Researcher: The binder covers a largely helical surface of a RimJ/RimL family N-acetyltransferase from Saccharothrix.

The target sequence is MEPVDLKADGFVLDQLTAADAPALLAAVDDDAIGQWLSGYRLPDERAALAFIGYRAWQWAADQRCSWVVRDEDGAIAGEVCLRDLDHHDRNALAVCWTAATHRGRGVAVAALTAALRFGFEEVGLHRVGYRHSVANHASRRVAEKCGFTFEGTLRGAELVHGVHHDLLQWSRLATD

The starting 73-residue minibinder is HEMTKEELEYEEEMLEKKIEAAEKVYEKMIKELADSGSKKDKKGKKQFKDFEEFFFELLEDLKEELEEVKKKK

Modeller: Two binder helices lie across the target helix carrying Arg46, Leu49, Gly53 and Trp57. All structures and outcomes here are model predictions, and experiments might show something different.

Researcher: Binder Leu58 rests against target Trp57. If we introduced valine in place of Leu58, should we expect improvement?

Modeller: No, expect a large decline. The mutant has no reliable placement on the target. Valine is shorter and less suited to helices, so it may fail to reach the indole ring.

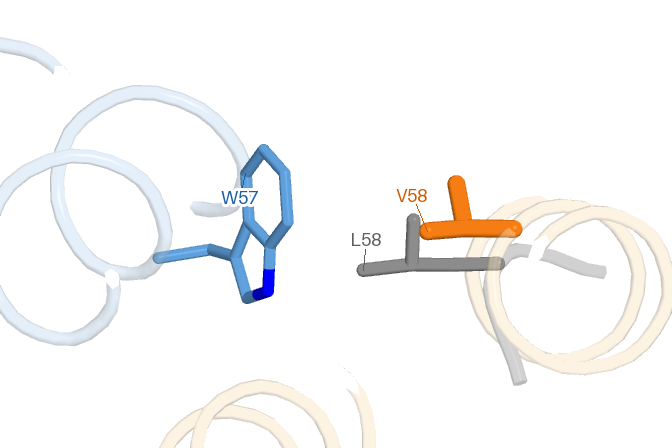
Valine in place of Leu58 near Trp57, with the old side chain gray, the new one orange and target residues blue. These views use one predicted model apiece and draw its polar contacts as dashes; only those that persist from model to model count as bonds in the text.

Researcher: Binder Glu53 forms a salt bridge with target Arg46, and Phe54 covers target Ala50, Gly53 and Tyr54. Briefly: aspartate in place of Glu53, tyrosine in place of Phe54, and predicted binding?

Modeller: The pair impairs it, and the binding position becomes uncertain. Aspartate shortens the reach to Arg46, and tyrosine brings a hydroxyl to a nonpolar patch. Either could be responsible.

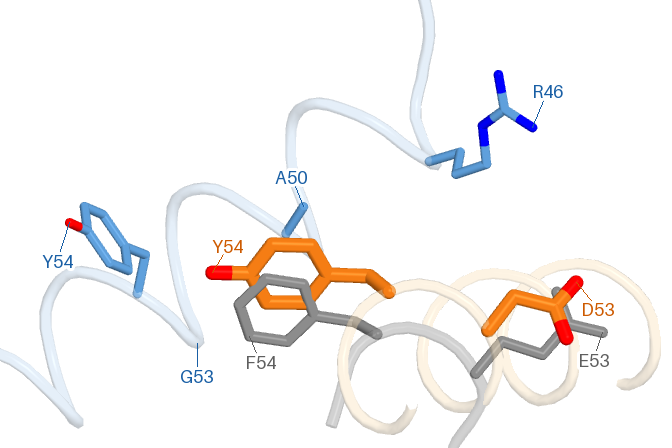
Aspartate in place of Glu53 and tyrosine in place of Phe54, with target Arg46, Ala50, Gly53 and Tyr54.

Researcher: Binder Asp50 also pairs with target Arg46. Does glutamate in place of Asp50 enhance predicted binding?

Modeller: No, it is essentially unaltered. Glutamate still touches Arg46, but the salt bridges from positions 50 and 53 both disappear, suggesting that they contribute little.

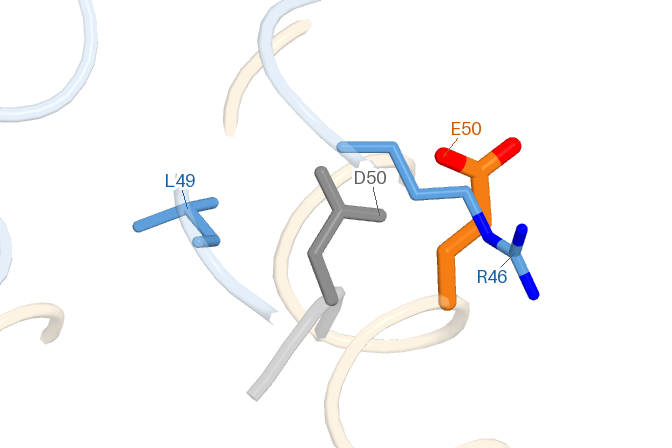
Glutamate in place of Asp50, with target Arg46 and Leu49.

Researcher: If arginine in place of Leu58, the binder's contact with target Trp57, were adopted, would it be worth keeping?

Modeller: No, predicted binding declines sharply, with no dependable pose. Arginine can stack on tryptophan, but this spot probably needs a compact nonpolar group.

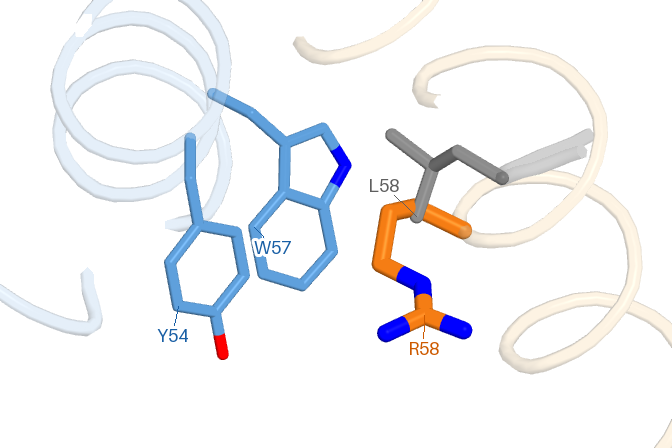
Arginine in place of Leu58, with target Tyr54 and Trp57.

Researcher: Binder Ala21 touches target Ala60. Should we expect improvement from glutamate in place of Ala21?

Modeller: No, expect a steep decline. The mutant cannot be placed with confidence. Two facing alanines likely leave little room for a longer, charged side chain.

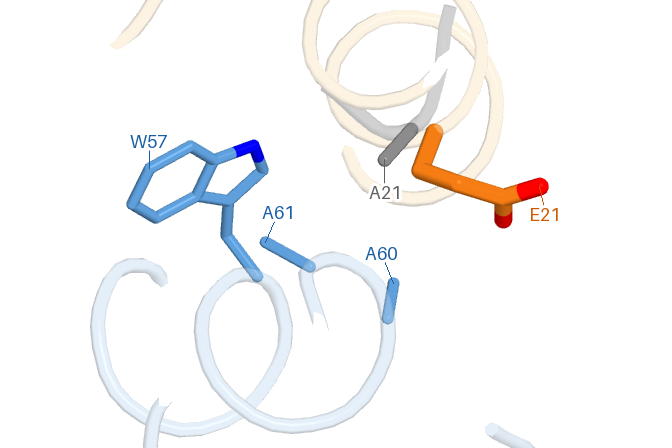
Glutamate in place of Ala21, with target Trp57, Ala60 and Ala61.

Researcher: What about methionine in place of Ala21, facing target Ala60, with glutamine in place of Glu53, which pairs with target Arg46?

Modeller: Together they impair predicted binding and leave the pose unsettled. Methionine may crowd Ala60, while glutamine removes a charge. Their effects cannot be separated.

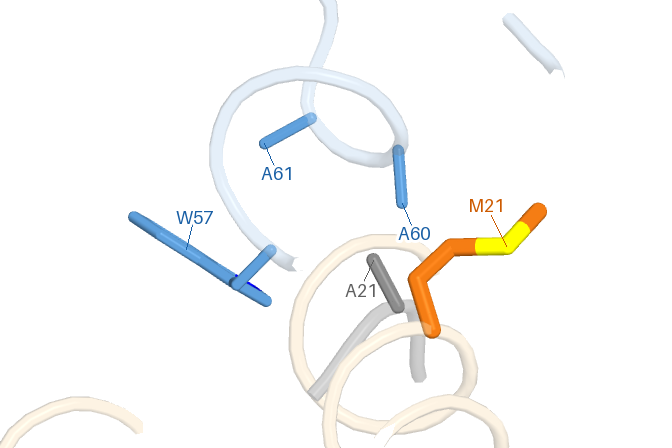
Methionine in place of Ala21, with target Trp57, Ala60 and Ala61.

Researcher: Binder Phe54 lies over target Ala50, Gly53 and Tyr54. Does lysine in place of Phe54 enhance predicted binding?

Modeller: No, it greatly reduces it, and no clear pose emerges. Glycine and alanine leave a shallow surface that a flat ring probably covers much better than a flexible, charged chain.

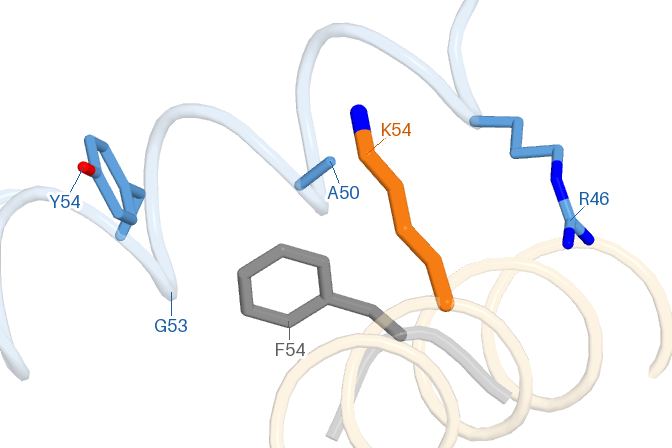
Lysine in place of Phe54, laid onto the earlier design's pose, with target Arg46, Ala50, Gly53 and Tyr54.

Researcher: Binder Lys18 lies against target Trp57 and makes a backbone hydrogen bond with it. Would leucine in place of Lys18 be worth keeping?

Modeller: No, predicted binding declines. Leucine retains both interactions and adds target Ala61, so the contacts do not explain the loss.

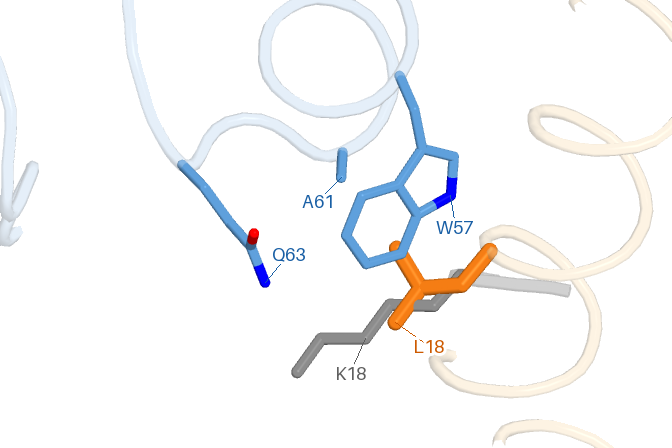
Leucine in place of Lys18, with target Trp57, Ala61 and Gln63.

Researcher: If we introduced alanine in place of Leu58, against target Trp57, should we expect the binder to improve?

Modeller: No, expect a large decline, with the placement in doubt. Alanine suits helices well, so the loss points to missing nonpolar bulk beside the tryptophan.

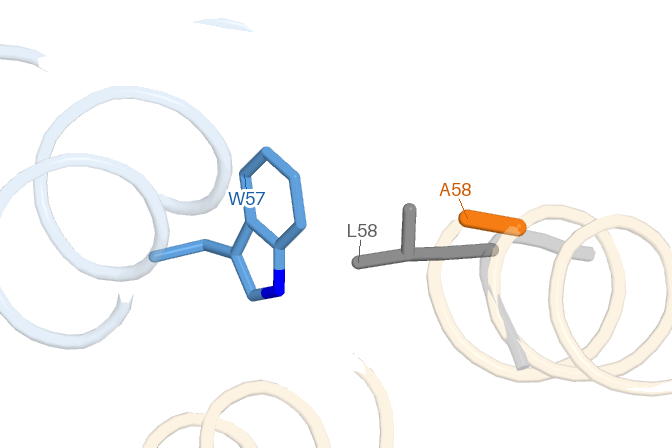
Alanine in place of Leu58, with target Trp57.

Researcher: Binder Lys28 has no lasting target contact. Briefly: arginine in place of Lys28 and predicted binding?

Modeller: It improves it greatly, and this mutant becomes the running best. Arg28 forms a salt bridge with Glu2, in a loop at the target's N-terminus. Its longer reach and broad guanidinium group probably hold that carboxylate more steadily than lysine can.

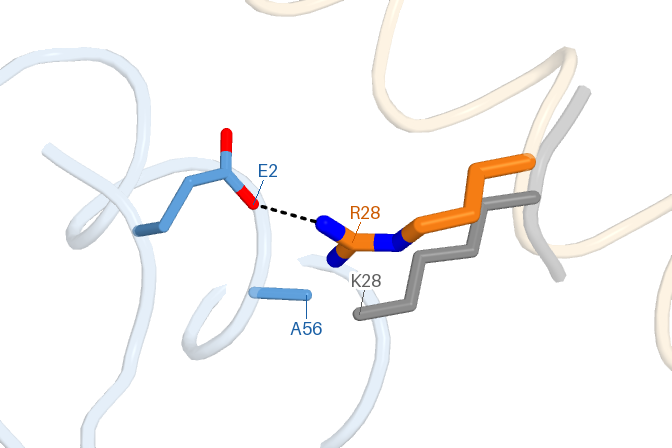
Arginine in place of Lys28, with target Glu2 and Ala56.

Researcher: With Arg28 carried forward, binder Leu58 still meets target Trp57. Does glutamate in place of Leu58 enhance predicted binding?

Modeller: No, it reduces it severely, leaving no trustworthy pose. Burying a carboxylate against the ring is likely costly. Smaller residues and either charge all fall short of leucine.

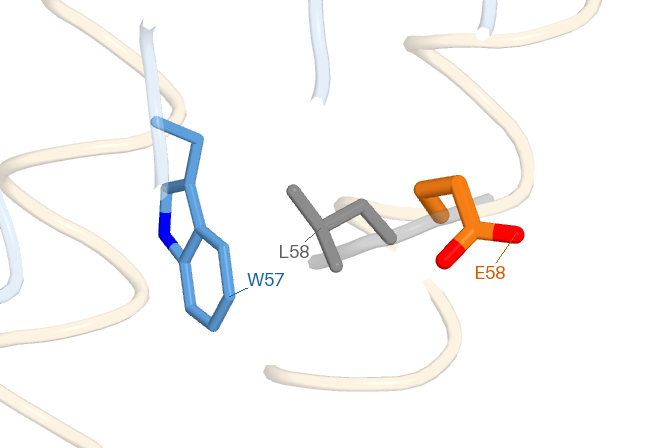
Glutamate in place of Leu58, with target Trp57.

Researcher: In the running best, Glu20 has no regular target contact, while Asp50 touches target Leu49 and pairs with Arg46. Would alanine in place of both Glu20 and Asp50 be worth keeping?

Modeller: Yes, predicted binding improves, and both mutations join the running best. Binder Ala20 stays clear of the target, and binder Ala50 keeps Leu49 while giving up the salt bridge. Alanine may steady the helices, or less negative charge may suit this acidic target. Neither mutation can be credited alone.

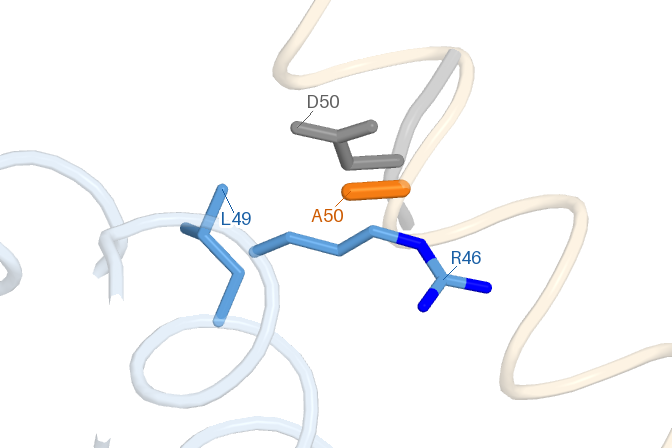
Alanine in place of Asp50, with target Arg46 and Leu49.

Researcher: Binder Phe51 now touches target Ala18 and Leu49, and Phe54 covers target Ala50, Gly53 and Tyr54. Should we expect improvement from tyrosine in place of Phe51 with lysine in place of Phe54?

Modeller: No, expect a large decline. The binder adopts a different pose, with its Tyr51 against target Ala50, Phe51 and Tyr54, and its Lys54 touching only Tyr54. Lysine is the likelier cause, given its predicted harm alone.

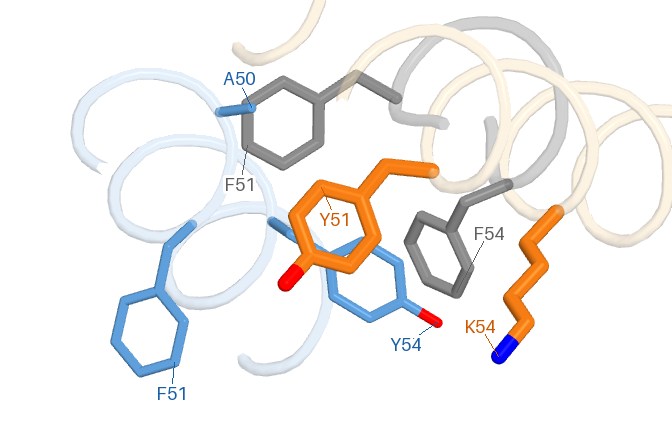
Tyrosine in place of Phe51 and lysine in place of Phe54, with the old binder laid onto the new pose beside target Ala50, Phe51 and Tyr54.

Researcher: Binder Met29 sits against target Ile52 and Gly53, beside the patch under Phe54. Briefly: isoleucine in place of Met29, methionine in place of Phe54, and predicted binding?

Modeller: They impair it badly. Ile29 only grazes target Ala18, Ile52 and Gly53, and Met54 retains just target Ala50. Binder Val25 gains Gly53, and Glu32 reaches Thr17 and hydrogen-bonds to the Ala18 backbone, but binder Ala50, Phe51 and Phe55 each lose a contact. The central fit seems to loosen, through either mutation or both.

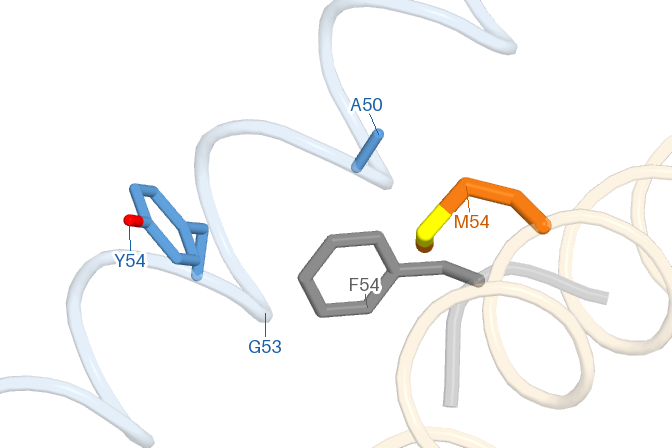
Methionine in place of Phe54, with target Ala50, Gly53 and Tyr54.

Researcher: Binder Ala34 makes no consistent target contact. Does leucine in place of Ala34 enhance predicted binding?

Modeller: No, it reduces it greatly. Leucine makes no consistent contact either, so the interface offers no explanation. The extra bulk might disturb the binder's own fold.

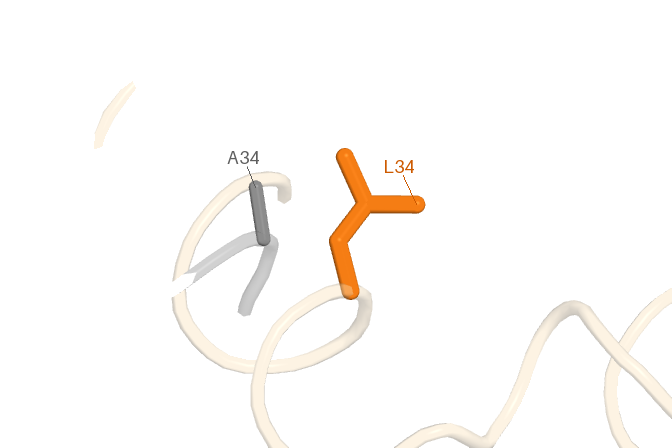
Leucine in place of Ala34, with no target residue close enough to draw.

Researcher: Binder Phe51 contacts target Ala18 and Leu49. If tyrosine in place of Phe51 were adopted alone, would it be worth keeping?

Modeller: Yes, predicted binding improves, and it enters the running best. Tyrosine keeps both contacts, and binder Met29 gains target Ala56. No new hydrogen bond appears, so a subtly better fit may be the reason. This also supports blaming Lys54 for the earlier pair's decline.

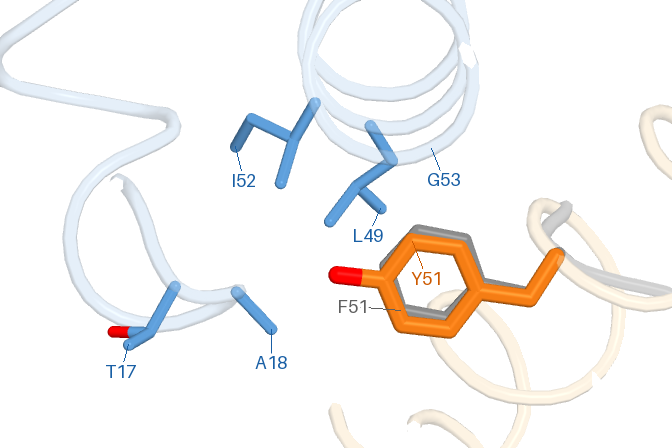
Tyrosine in place of Phe51, with target Thr17, Ala18, Leu49, Ile52 and Gly53.

Researcher: Which design is best overall?

Modeller: The one carrying Ala20, Arg28, Ala50 and Tyr51. It has a confidently modelled interface and is predicted to bind far better than the start.

Its sequence is HEMTKEELEYEEEMLEKKIAAAEKVYERMIKELADSGSKKDKKGKKQFKAYEEFFFELLEDLKEELEEVKKKK

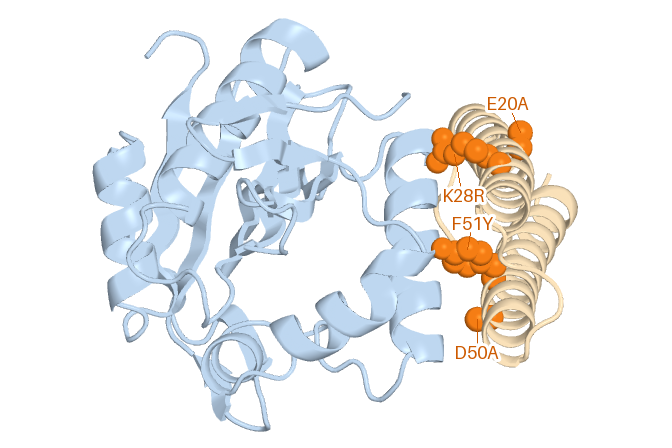
The final complex, with the target pale blue, the binder pale orange and side chains that differ from the start as orange spheres.

Researcher: What does this target want from a binder?

Modeller: The predictions favor close nonpolar cover of its helix. Binder Leu58 meets target Trp57, alongside Lys18, Val25 and Leu62. Binder Phe54, Phe55 and Met29 surround target Gly53, small Ala21 faces target Ala60, and aromatic Tyr51 spans target Ala18 and Leu49.

At the edge, they favor arginine at binder position 28 for target Glu2, which Lys24 also pairs with in the final design. Binder Glu53 still bridges to target Arg46, but position 50 needs no acid.

They disfavor charge at binder positions 21, 54 and 58, shrinking Leu58, replacing Phe54, and leucine at 18 or 34.